# Tuning an antibody against a DUF2218 protein from Leeia

The starting design is an antibody Fv modelled against a DUF2218 domain-containing protein from Leeia, possibly a single domain of it. All structures and binding effects here come from computation, not measurement.

Target: MTIMLQSEAIVQTSEASRLLFKLCKHFARKIDVQFDERQARACFPWGGCHMQATAEDLVFRCQASSEDNLQQLQTVLQAHLELLTRKVPLTCCWSQPLDLS

Starting design: VH: EVQLVESGGGLVQPGGSLRLSCAASGFKLKFWTMHWVRQAPGKGLEWVARIRAWDGNTRYADSVKGRFTISADTSKNTAYLQMNSLRAEDTAVYYCAKDDYPLMPLGLGVWGQGTLVTVSS VL: DIQMTQSPSSLSASVGDRVTITCRASQDITKDDYIDLAWYQQKPGKAPKLLIYWDNNLQSGVPSRFSGSGSGTDFTLTISSLQPEDFATYYCQQFYSYPFTFGQGTKVEIK

Numbering runs sequentially along each chain. Antibody residues are labelled heavy or light, and all others belong to the target.

The heavy chain's CDR-H3 loop lies across a largely helical surface, with heavy Leu103 against Phe27, Ile31, Phe44 and Trp46. Heavy Phe31 and heavy Trp54 also meet Trp46. The light chain covers Leu83 and Leu84 with aromatic rings and pairs aspartates with Lys25, Arg29 and Arg86. Each mutant is built on, and compared with, the best design so far: the incumbent.

## Heavy D99N, heavy P102S and light K31Y

In this variant, the predicted interaction with the target is strengthened. Light Lys31 lay against Arg29, positive beside positive. Tyrosine keeps that contact, adds packing on Lys25 and His26, and hydrogen bonds to the Lys25 backbone.

In CDR-H3, heavy Pro102 rested on Trp46 and Val76, which serine only grazes, while heavy 99 makes no steady contact in either form. Nearby, the heavy Leu103 backbone gains a hydrogen bond to His80. No change can be credited alone, and all three enter the incumbent.

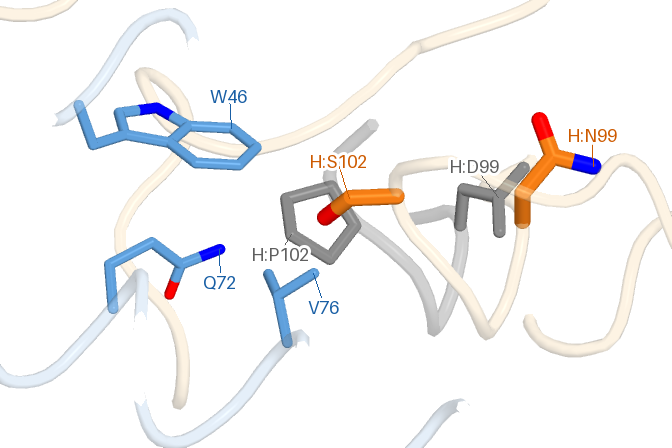
Heavy P102S and D99N with Trp46, Gln72 and Val76; in the close-ups, old side chains are gray, new ones orange and target residues blue. Only one of the repeated predictions is pictured each time, with dashes for its possible hydrogen bonds; only those that persist from model to model count as bonds in the text.

## Heavy L103R, heavy P105R and light D36G

Binding-wise, this mutant is predicted to be badly impaired, and it has no reliable pose. Heavy Leu103 occupied a hydrophobic pocket, heavy Pro105 brushed Lys30, and light Asp36 paired with Arg29. Adding arginines and removing an acid plausibly suits this positive surface poorly, though the effects cannot be separated. The incumbent stays.

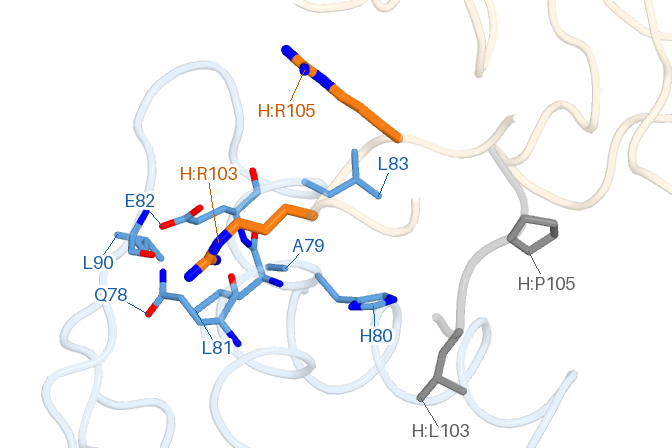
Heavy L103R and P105R, laid onto the earlier design's pose, near Ala79, His80 and Leu83.

## Heavy L103Y

The L103Y variant's modelled grip is about as tight as before. Tyrosine keeps leucine's packing on Phe27, Ile31, Phe44, Trp46, Val76 and His80, and also reaches Lys30. The pocket seems to have room for a ring without rewarding it, so leucine remains.

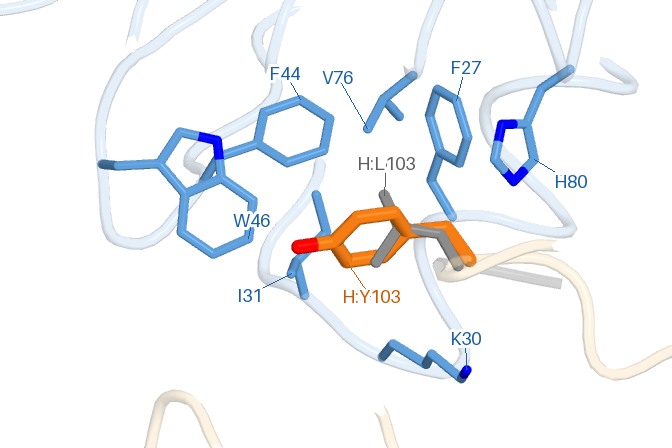
Heavy L103Y among Phe27, Lys30, Ile31, Phe44, Trp46, Val76 and His80.

## Heavy L106M

In the L106M variant, the predicted interaction is greatly weakened. Leucine at this CDR-H3 position packed on Leu83, whereas the methionine mutant cannot be placed with confidence. A branched side chain may support the loop better, but the contacts do not explain so large a loss. The change is dropped.

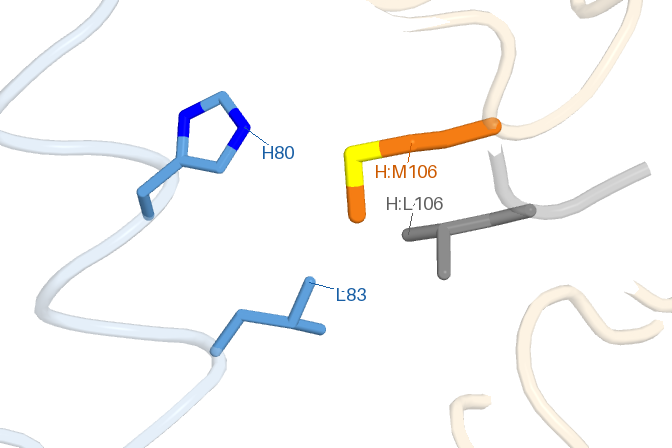
Heavy L106M beside His80 and Leu83.

## Heavy A53G

Binding-wise, the A53G variant is predicted to be improved. Neither residue at this CDR-H2 position steadily touches the target. The differences appear in CDR-H3: heavy Ser102 now packs on Trp46 and hydrogen bonds to Gln72, and heavy Pro105 settles against Lys30, although heavy Leu103 loses Ile31. Removing a methyl group may let the loops seat differently. This mutant becomes the incumbent.

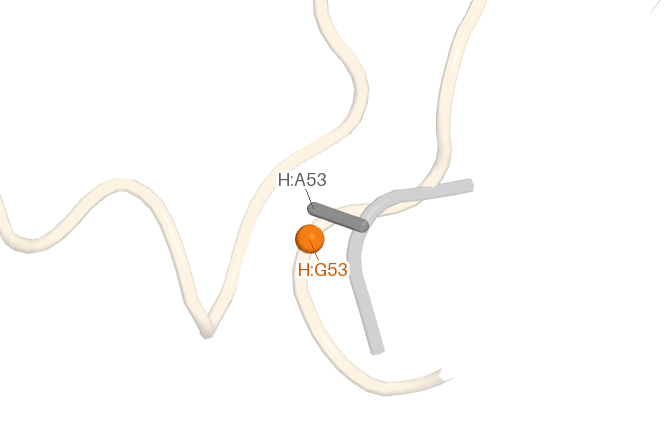
Heavy A53G, with no target residue close enough to be drawn.

## Heavy P105D

The P105D variant's computed grip is tighter than before. Proline merely lay against Lys30, while aspartate forms a salt bridge with it, a likely source of the gain. Heavy Leu103 also recovers Ile31, heavy Met104 reaches Leu83, and light Asp32 gains a backbone hydrogen bond with Lys22. The change is carried forward.

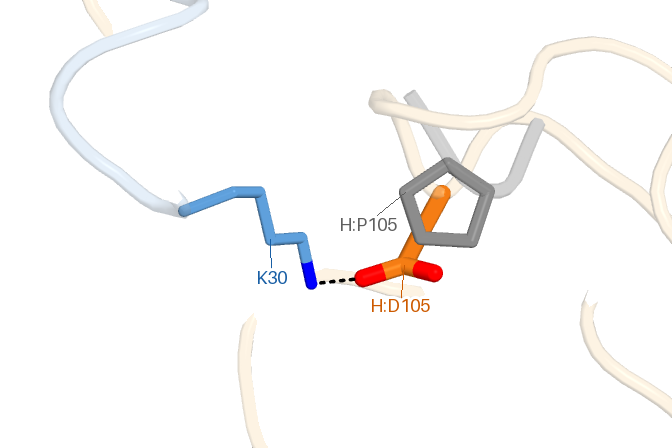
Heavy P105D next to Lys30.

## Light Y34F

In the Y34F variant, the predicted interaction is preserved. Either ring at this CDR-L1 position packs on Lys22, His26 and Leu84, suggesting that the hydroxyl contributes little. The incumbent keeps its tyrosine.

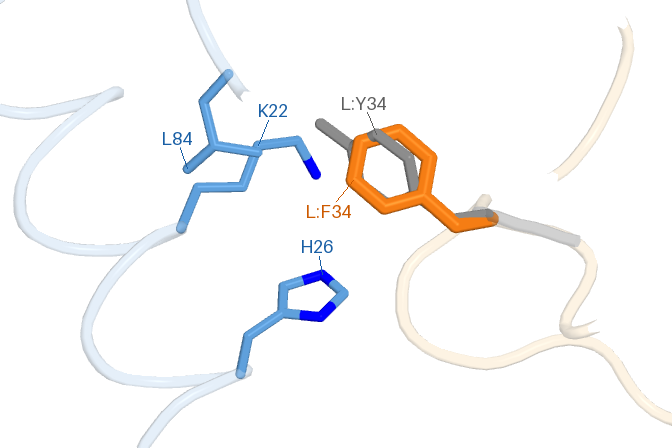
Light Y34F with Lys22, His26 and Leu84.

## Heavy L103F

Binding-wise, the L103F variant is predicted to be essentially unchanged. Phenylalanine retains leucine's pocket contacts, extends to Pro45 and Lys30, and adds a backbone hydrogen bond with the latter. As with tyrosine, touching more of the target brings no clear benefit, and leucine stays.

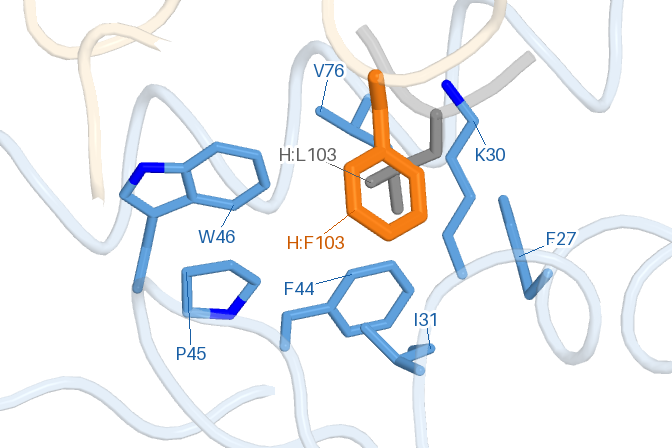
Heavy L103F among Phe27, Lys30, Ile31, Phe44, Pro45, Trp46 and Val76.

## Heavy W54Y

The W54Y variant's modelled grip is no tighter or looser than before. Tyrosine covers Pro45 and Trp46 as tryptophan did, so a smaller ring seems sufficient in CDR-H2. Heavy Arg52 comes close to the like-charged Lys30 without evident cost. The change is not adopted.

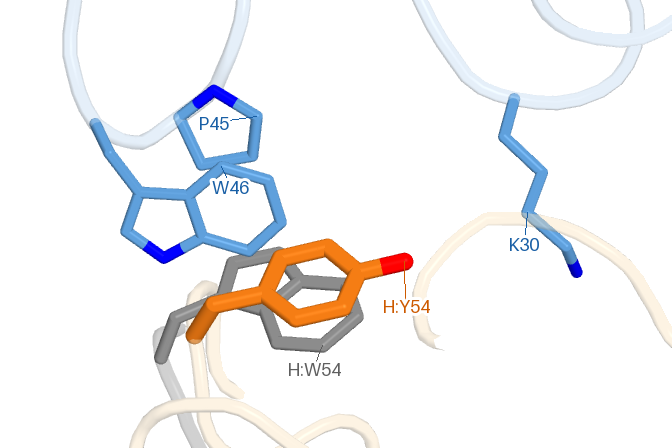
Heavy W54Y with Pro45, Trp46 and Lys30.

## Light D32R

In the D32R variant, the predicted interaction is severely weakened. This CDR-L1 aspartate formed salt bridges with Lys22 and Lys25 and a hydrogen bond with His26. Arginine gives these up and sets its positive charge beside Lys25, while light Tyr31 loses its packing on that lysine. Swapping attraction for repulsion is the likely cause, and aspartate stays.

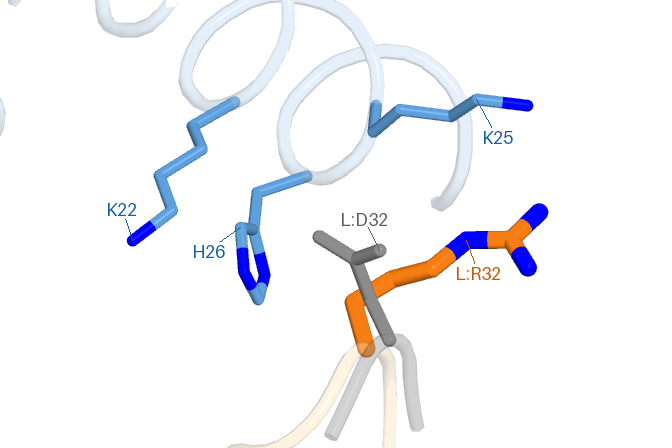
Light D32R facing Lys22, Lys25 and His26.

## Heavy D105Y

Binding-wise, the D105Y variant is predicted to be impaired. The salt bridge to Lys30 disappears, and tyrosine finds no steady contact in its place. Heavy Tyr101 also slips off His80, and light Asp32 loosens from Lys22. Aspartate has now outdone both proline and tyrosine, which suggests a preference for a small acid here, and it is retained.

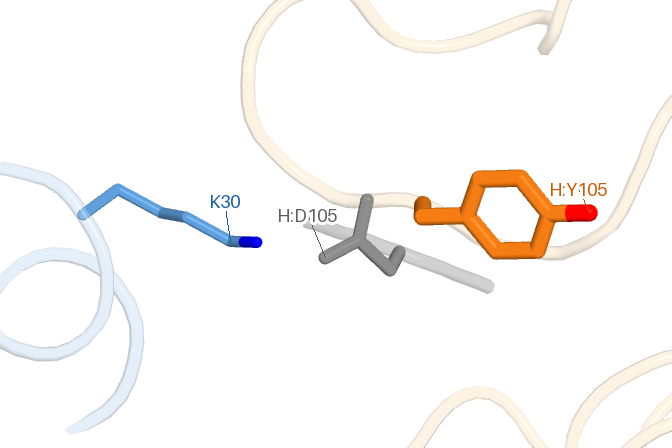
Heavy D105Y near Lys30.

## Light Y98N

The Y98N variant's computed grip is much the same as before. This CDR-L3 tyrosine only skimmed Lys30, and asparagine makes no steady contact, so there was probably little to lose. The incumbent stands.

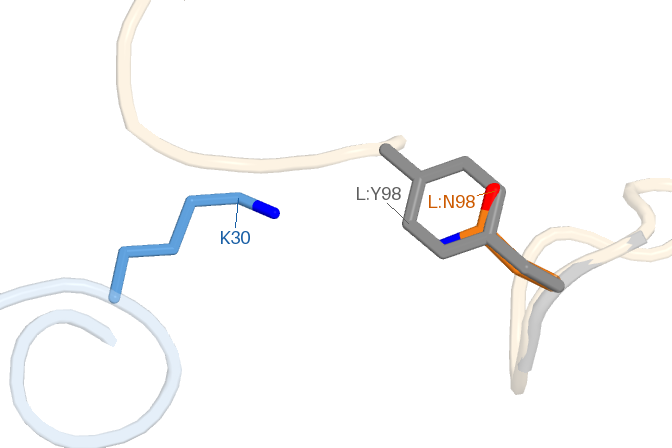
Light Y98N near Lys30.

## Light N57F

In the N57F variant, the predicted interaction is maintained. Asparagine in CDR-L2 packed on Arg86 and hydrogen bonded to it. Phenylalanine trades the bond for added packing on Leu83. Elsewhere, light Asp33 pairs with Lys22 and heavy Ser102 loses its bond to Gln72. The exchanges appear to balance, and asparagine remains.

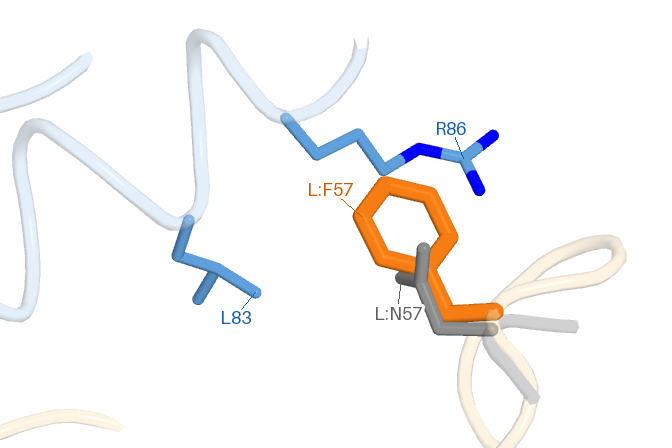
Light N57F with Leu83 and Arg86.

## Heavy W54V, heavy M104T and light Y96G

Binding-wise, this mutant is predicted to be heavily impaired, with no dependable pose. Heavy Trp54 covered Pro45 and Trp46, heavy Met104 packed on His26, His80 and Leu83, and light Tyr96 grazed Arg29. Shrinking them together may remove too much packing or loop support, but no single change can be blamed. None is kept.

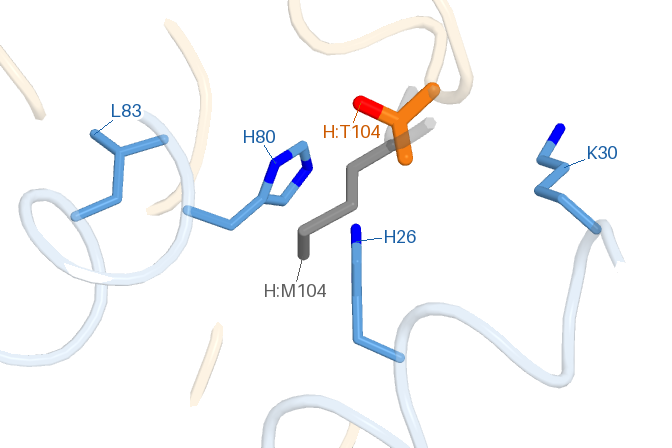
Heavy M104T with His26, Lys30, His80 and Leu83.

## Heavy M104S

The M104S variant's modelled grip is tighter than before. Methionine lay against His26, His80 and Leu83, whereas serine hydrogen bonds to both histidines, which may prefer a small polar partner. Heavy Leu103 shifts from Val76 toward Lys30 and Pro45.

The gain comes even though heavy Asp105 loses its salt bridge and heavy Leu106 leaves Leu83, so neither contact seems indispensable. It also cautions against blaming the preceding mutant's loss simply on a smaller residue at heavy 104. Serine joins the incumbent.

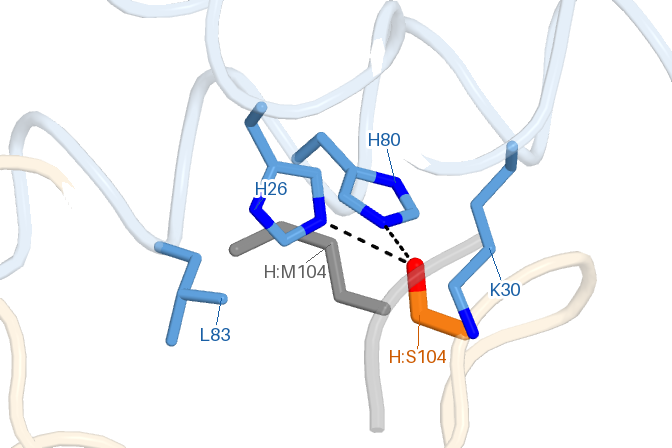
Heavy M104S with His26, Lys30, His80 and Leu83.

## The resulting design

The best design overall carries heavy A53G, D99N, P102S, M104S and P105D, plus light K31Y. It is predicted to bind far better than the starting design, with a confidently modelled interface.

Final design: VH: EVQLVESGGGLVQPGGSLRLSCAASGFKLKFWTMHWVRQAPGKGLEWVARIRGWDGNTRYADSVKGRFTISADTSKNTAYLQMNSLRAEDTAVYYCAKNDYSLSDLGLGVWGQGTLVTVSS VL: DIQMTQSPSSLSASVGDRVTITCRASQDITYDDYIDLAWYQQKPGKAPKLLIYWDNNLQSGVPSRFSGSGSGTDFTLTISSLQPEDFATYYCQQFYSYPFTFGQGTKVEIK

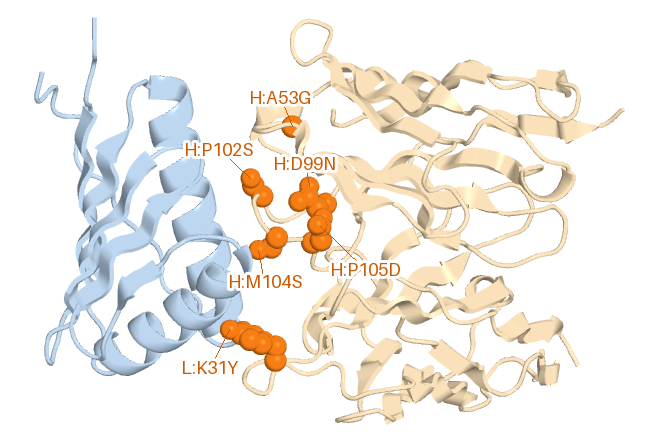
The whole final complex, with the target pale blue, the binder pale orange and side chains that differ from the start as orange spheres.

## What this target wants

The predictions favor a hydrophobic anchor at heavy 103, against Phe27, Ile31, Phe44 and Trp46, where leucine, phenylalanine and tyrosine serve about equally. Beside it they favor serine at heavy 104 for His26 and His80, aspartate at heavy 105, and leucine over methionine at heavy 106. Glycine at heavy 53 appears to help indirectly.

Rings suit heavy 54, over Pro45 and Trp46, and light 34, against Lys22 and Leu84. Light Tyr31 and heavy Ser102 supply hydrogen bonds, though neither was tried alone. Light 57 and 98 tolerate the changes tried.

The positive residues are best met with acids, most clearly light Asp32 for Lys22 and Lys25. Light Asp36 and Asp55 likewise pair with Arg29 and Arg86. The predictions argue against placing arginine opposite the lysines, and against expecting a larger side chain to help simply because it touches more.